Engineer: The target is cytochrome c556 from Stappiaceae: MLKTCMRGLAFAVPLFMASSLAIADPVETRQNMMKSVGAATGTLGKMLKGETDYDAALATMAMRVLFTTPSGFVTQFPEGSETGGDTEAAPKIWEDKAGFEKIAMDLQAAALAALPAAGGGLEQLKGAFGPVAQNCKACHEDYRIKKD

The starting design is a 93-residue minibinder: SLRAEVRRLARAIAASRPSSPDEGLERLMRFVNRAERIAKAARDDPKAARRVFALAQEMRAKVQVLEGRPPEMRAGGREVQREFVRSLREIAR

Folding the sequences together gives this model.
């Protein structure tokens, strides 16, 4: 068995791979992503309520957060991350990955469709925001643990 | 002032020369956190502060998407860096 030398020489490489633990914890990462989405949604909501003046550049930036986040967000639910930290992820995410991913992609599609309207004035933003917000609500009803 | 802080940040980002894609993403995240702190600490120009804060969240989302990829597919930090600089300079005008 000539493969014994390969085992002995290869163990040093795993030590370097272990030291590359600089990658972010998926639970913390997805929680930070939801904070960013929440901040973006809140920014849009304040304009829609008249609490802040409409700002086309700001509305477009906030909508881009909602467009940009879903594709990375769905990658932050690896097997083994169902628990840990203060995760609010419901077990259904892992039981129905396809359904979870579809609703995230529906949010992305709604945000993409809303991008021209976000910068097109308050009335256009109003018309486009409903579908975006509905996807946020739908995901939280099925895939977020209700602690209240 | 908010604009002075934003111009300083844009210069720091523009000068960044990471030696690897992963170092580039790590530096970008630190710049994102600094932009967020600048926006939260601002006492002048609340409209520009809200734009800086929103930009920080957009850049965070882009960096996190790249960080979620396999290491060999994490290219794209340079483009995010250029966009970050351009957007900060526009806000600081």
């Amino acid at each position: 068995m000539l493969k014994t030398c390969m085992r002995g020489l290869a163990f040093a490489v795993p030590l370097f791979m272990a030291s590359s633990l600089a990658i972010a914890d998926p639970v913390e990462t997805r929680q930070n992503m939801m904070k960013s989405v929440g901040a973006a949604t809140g920014t849009l909501g304040k304009m829609l309520k008249g609490e802040t003046d409409y700002d086309a550049a700001l509305a477009t930036m906030a909508m881009r957060v909602l467009f940009t986040t879903p594709s990375g967000f769905v990658t932050q639910f690896p097997e083994g991350s169902e628990t840990g930290g203060d995760t609010e992820a419901a077990p259904k995410i892992w039981e129905d990955k396809a359904g979870f991913e579809k609703i995230a992609m529906d949010l992305q599609a709604a945000a993409l469709a809303a991008l021209p309207a976000a910068g097109g004035g308050l009335e256009q933003l109003k018309g486009a925001f409903g579908p975006v917000a509905q996807n946020c609500k739908a995901c939280h009803e099925d895939y977020r643990i209700k602690k209240d | 002032s908010l604009r002075a802080e934003v111009r300083r940040l844009a210069r720091a980002i523009a000068a960044s020369r990471p030696s690897s894609p992963d170092e580039g993403l790590e530096r970008l995240m630190r710049f994102v956190n600094r932009a967020e702190r600048i926006a939260k600490a601002a006492r002048d120009d609340p409209k520009a502060a809200r734009r800086v804060f929103a930009l920080a969240q957009e850049m965070r989302a882009k960096v996190q998407v790249l960080e979620g990829r396999p290491p060999e597919m994490r290219a794209g930090g340079r483009e995010v860096q250029r966009e970050f600089v351009r957007s900060l300079r526009e806000i600081a005008r």

Where do they meet?

Analyst: The structures and outcomes here are all computed predictions, not measurements. The binder's third helix lies against a mostly helical patch of the target. Binder R50 rests on target T52 and L58, and binder F53, A54, A61 and Q64 meet target A39, M61, T68 and M33, respectively. Among the polar contacts, binder R51 and E58 form salt bridges with target D55 and R64, and binder Q57 hydrogen-bonds to target S36.

Engineer: What does the binder mutation K47→R do?

Analyst: Computed binding goes up. The lysine, on the third helix, only grazes target D55, whereas arginine forms a salt bridge with it. Its broad guanidinium group probably reaches the carboxylate more easily. This candidate becomes the working design.

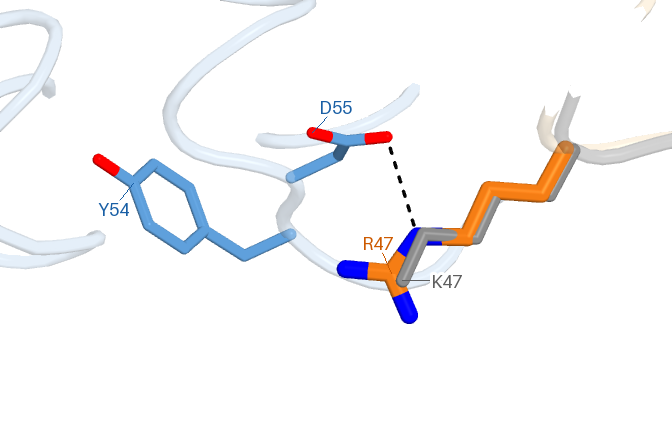
K47→R beside target Y54 and D55, with the old side chain gray, the new one orange and target residues blue. Throughout, dashed lines are the polar contacts of just the one model drawn; the text goes by what most predictions agree on, which may be fewer bonds.

Engineer: How about R50→Y with A54→G?

Analyst: Predicted affinity falls sharply, so neither is kept. Binder R50 normally lies against target T52 and L58, and binder A54 against target M61, but this candidate cannot be placed reliably. Glycine may loosen the helix, or tyrosine may fit poorly; the effects cannot be separated.

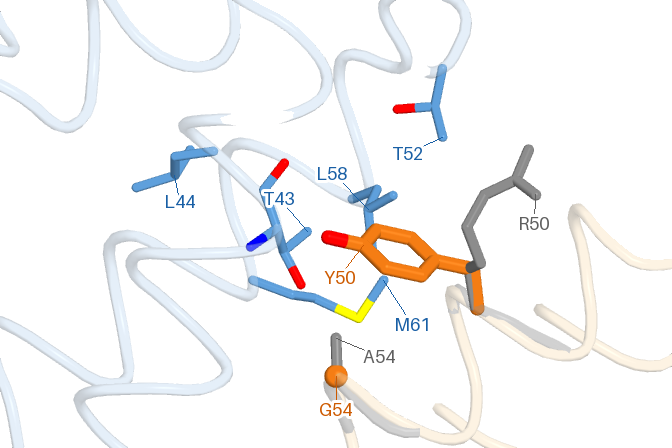
R50→Y and A54→G laid onto the earlier design's pose, near target T52, L58 and M61.

Engineer: And R60→K together with P71→A?

Analyst: The pair is predicted to be very harmful and is dropped. Binder R60 just brushes target S36, and P71 sits in a binder loop without lasting target contact. The candidate has no dependable pose, and the old contacts don't explain why.

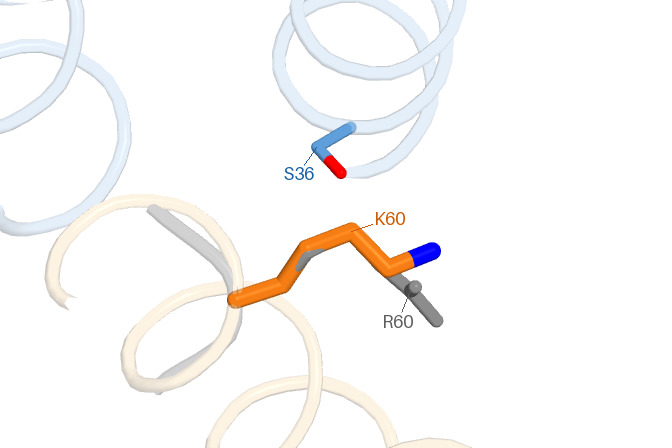
R60→K laid onto the earlier design's pose, with target S36.

Engineer: What happens with R51→L and Q64→L?

Analyst: This candidate is predicted to bind more tightly, and both mutations enter the working design. Binder position 51 trades its salt bridge to target D55 and its contact with M61 for packing on L58, while binder R50 leaves target T52. Binder L64 keeps the glutamine's contact with target M33 and adds N32. Either mutation could be responsible.

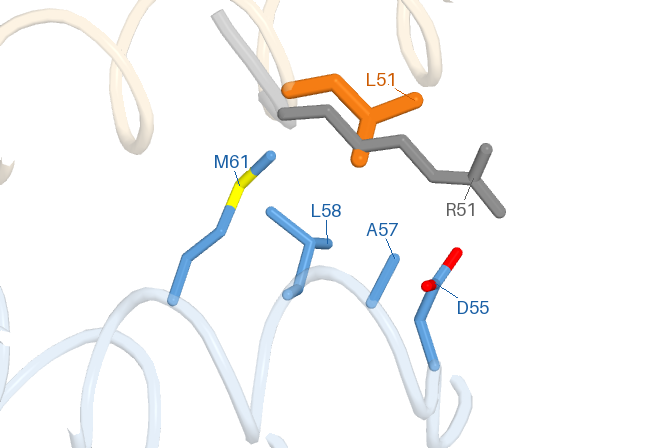
R51→L among target D55, A57, L58 and M61.

Engineer: What about L64→F?

Analyst: Computed binding goes down steeply. Phenylalanine still touches target M33, but meets T29 in place of N32, and the pose shifts. The rigid ring seems too bulky for the space that leucine occupies. Leucine stays.

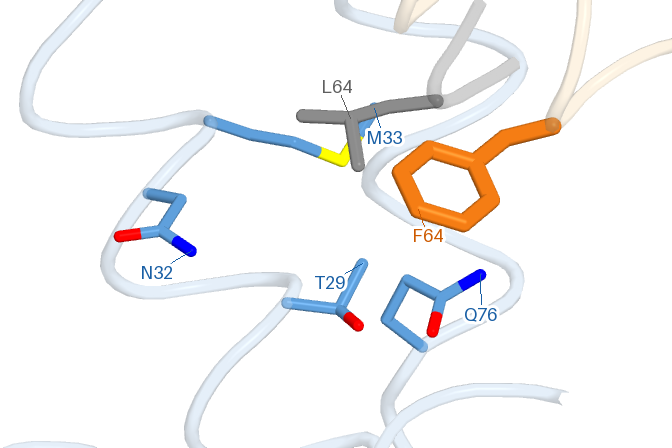
L64→F with target T29, N32, M33 and Q76.

Engineer: And L51→R?

Analyst: Predicted affinity rises, and arginine returns to the working design. It gives up leucine's contact with target L58 but regains the D55 salt bridge and M61 packing, and binder R50 again reaches target T52. Arginine apparently suits this spot because it offers both a charged tip and a long hydrocarbon stem. This also singles out Q64→L as the helpful half of the earlier pair.

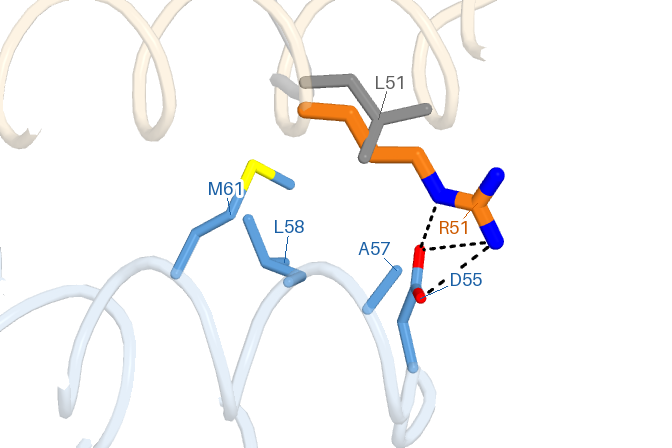
L51→R among target D55, A57, L58 and M61.

Engineer: How does L64→Q with E67→P fare?

Analyst: It is predicted to bind far more weakly and is set aside. Glutamine keeps target M33 but loses N32, and binder R51 slips off target M61. Neither residue at binder position 67 holds a steady contact, but proline lacks a backbone amide hydrogen and may distort the helix, adding to the likely cost of losing leucine.

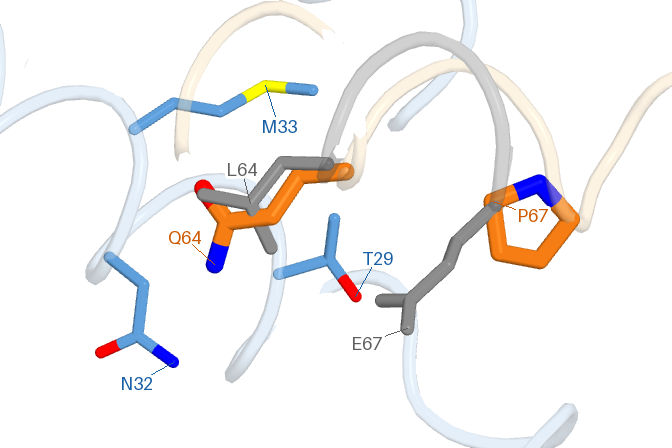
L64→Q and E67→P with target T29, N32 and M33.

Engineer: What of R50→E plus F53→Y?

Analyst: Predicted affinity falls a long way, so the working design stands. Binder position 50 keeps target L58 but loses T52, while tyrosine sits on target A39 as phenylalanine does. Glutamate may be unwelcome near the acidic target loop that carries D55, or the tyrosine hydroxyl may be costly to bury.

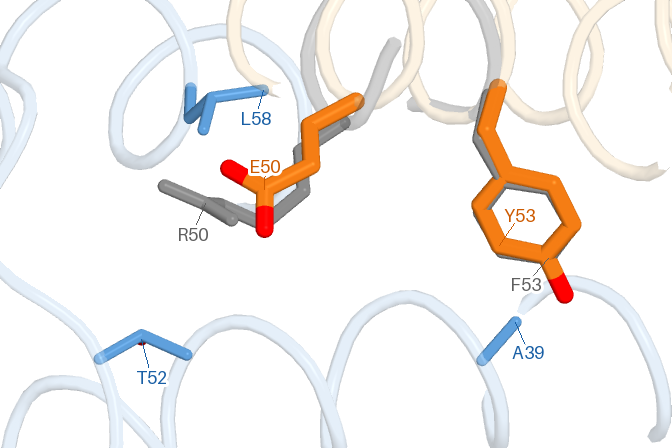
R50→E and F53→Y with target A39, T52 and L58.

Engineer: And R51→S with A54→W?

Analyst: Together they are predicted to be strongly harmful, and neither carries forward. No trustworthy pose emerges. Serine cannot reproduce arginine's salt bridge to target D55, and tryptophan may overcrowd the place where alanine meets target M61, but the cause remains uncertain.

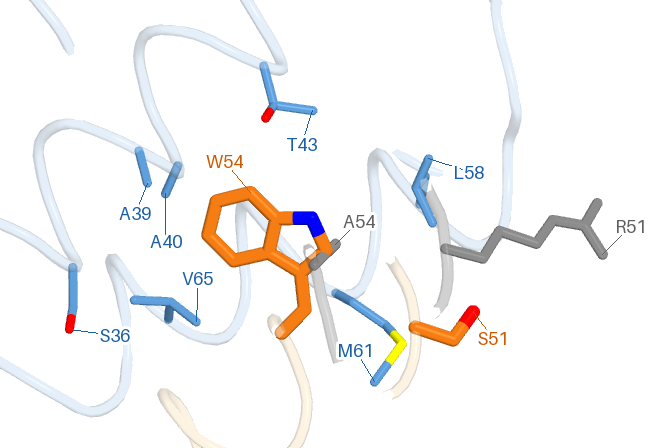
A54→W and R51→S with target residues including A40, T43, L58 and M61.

Engineer: What does A54→M do?

Analyst: It is predicted to be harmless, with no clear gain, so alanine stays. Alanine touches only target M61, while methionine also reaches A40, T43, L58 and A62. However, binder R50 loses target T52, and binder Q57 loses target A39. Those losses may offset the wider packing.

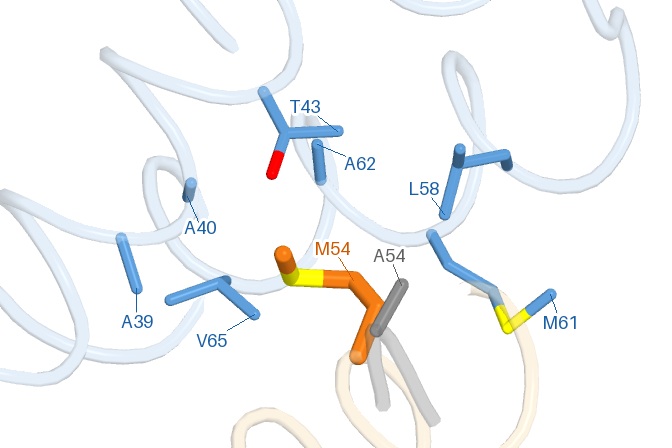
A54→M with target residues including A40, T43, L58, M61 and A62.

Engineer: How about R51→M and R74→G?

Analyst: Computed binding goes down, and both are left out. Methionine rests on target L58, giving up the D55 salt bridge and M61 contact, and binder R50 loses target T52. In a binder loop, glycine removes R74's faint touch on target I23. The pattern at position 51 resembles leucine's, which suggests a similar cost, though glycine may contribute.

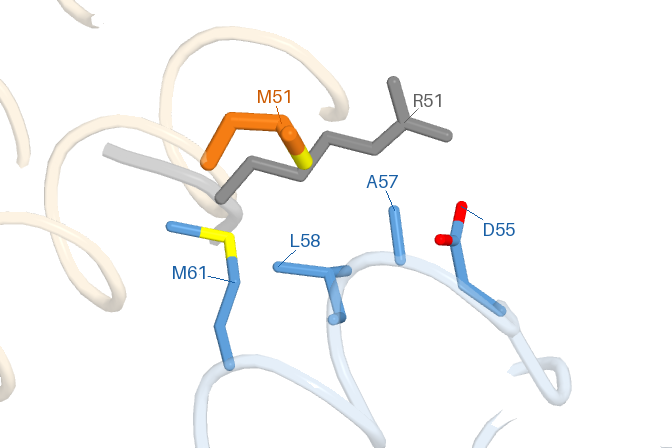
R51→M among target D55, A57, L58 and M61.

Engineer: And A54→M combined with G68→S?

Analyst: The combination is predicted to be helpful and becomes the working design. Methionine again spreads from target M61 to A40, T43, L58 and A62, and binder Q57 again loses target A39. Serine skims target G72 as well as T75 and Q76, which glycine already brushes. Since methionine alone makes little difference, serine appears to matter, at least alongside it, though such light contacts hardly explain how.

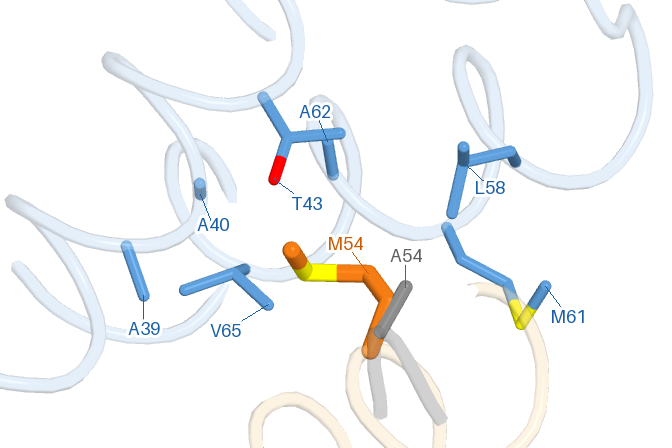
A54→M with target residues including A39, A40, T43, L58 and M61.

Engineer: What follows from M54→E with V65→T?

Analyst: Predicted affinity falls heavily, and the pair is discarded. In the working design, binder M54 occupies a largely nonpolar patch around target L58 and M61, and binder V65 leans on target T68. The candidate has no reliable pose. Burying glutamate's charge is a plausible cause, although threonine also adds polarity at a packing position.

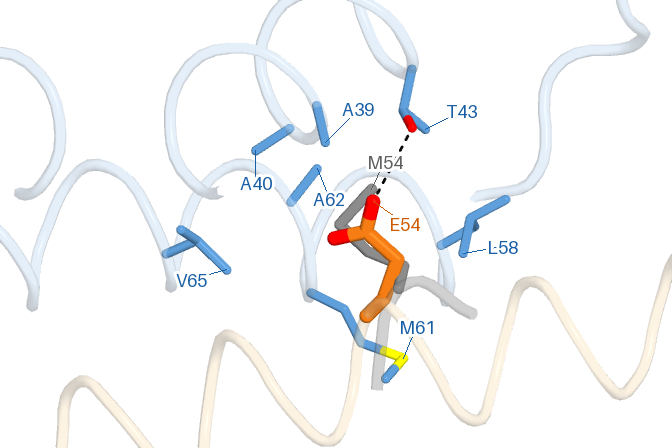
M54→E with target residues including A40, T43, L58, M61 and A62.

Engineer: What about R51→I?

Analyst: That candidate is predicted to bind much more weakly. Isoleucine keeps contact with target M61 but loses the salt bridge to D55. As a single mutation, it suggests that nonpolar packing cannot replace the charge pair, though isoleucine's branching near the backbone may also suit the helix poorly. Arginine remains.

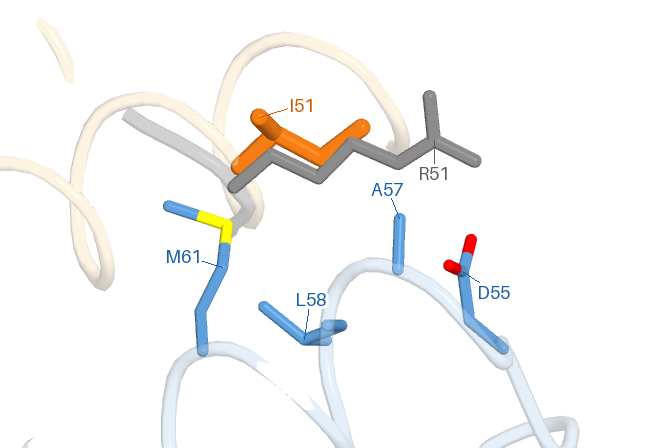
R51→I among target D55, A57, L58 and M61.

Engineer: And R60→K by itself?

Analyst: Computed binding holds about level, and the working design keeps arginine. Both side chains only graze target S36. This points toward P71→A, or the pairing, as the trouble in the earlier double mutation, although the binder has changed elsewhere since.

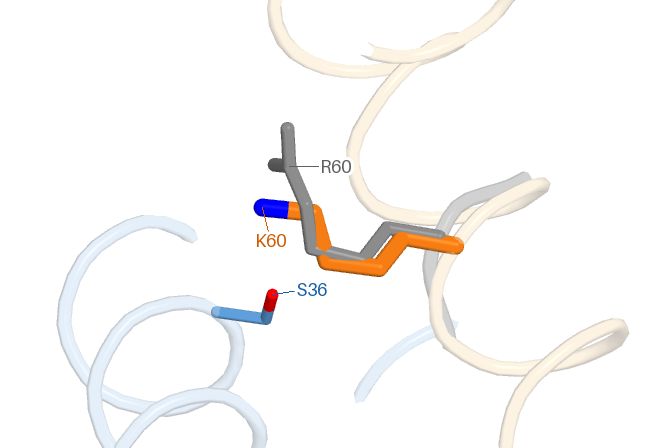
R60→K beside target S36.

Engineer: How does S68→F fare?

Analyst: It is predicted to be very harmful, so serine stays. In place of serine's light touches, the ring presses on target Q76. Binder R51 gains packing on target L58 and binder Q57 on target S36, but binder V65 loses target T68. The bulky ring may prop this end of the helix away, outweighing the added contacts.

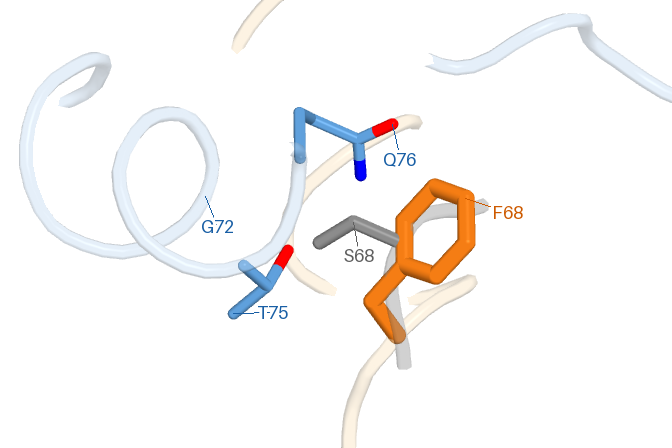
S68→F with target G72, T75 and Q76.

Engineer: What does R47→Y do?

Analyst: Predicted affinity falls. Tyrosine hydrogen-bonds to target D53, replacing arginine's salt bridge to target D55. A neutral hydroxyl probably offers this acidic loop less than a well-placed positive charge does. Arginine is retained.

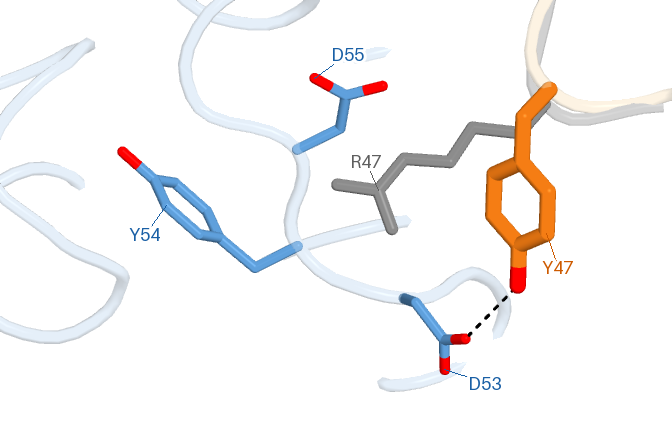
R47→Y with target D53, Y54 and D55.

Engineer: Which design comes out best overall?

Analyst: The one carrying K47→R, A54→M, Q64→L and G68→S. It is predicted to bind far more tightly than the start, with a confidently modelled interface. Its sequence is: SLRAEVRRLARAIAASRPSSPDEGLERLMRFVNRAERIAKAARDDPRAARRVFMLAQEMRAKVLVLESRPPEMRAGGREVQREFVRSLREIAR

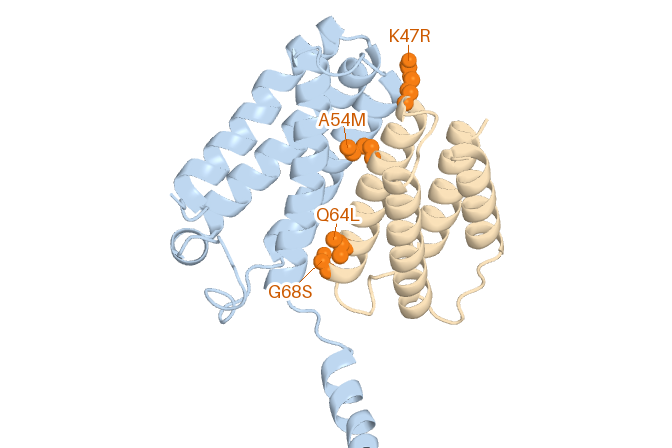
The whole final complex, with the target pale blue, the binder pale orange and side chains that differ from the start as orange spheres.

Engineer: So what does this target want from a binder?

Analyst: The predictions favor a helix with arginines at binder positions 47 and 51, both paired with target D55. They favor leucine at binder position 64 against target M33, and flexible methionine at 54, in the patch around target L58 and M61, when it comes with a small serine at binder position 68.

Supporting these, binder R50 rests on target L58, binder L55 on target M61, and binder A61 and V65 on target T68. Binder Q57 hydrogen-bonds to target S36, and binder E58 pairs with target R64. None of these is mutated alone, so their individual worth is uncertain.

The predictions argue against uncharged replacements at binder positions 47 and 51, and against phenylalanine at 64 or 68. With less certainty, because the mutations come in pairs, they also discourage acidic residues at 50 or 54, glycine or tryptophan at 54, proline within the contact helix, and removing the loop proline at 71.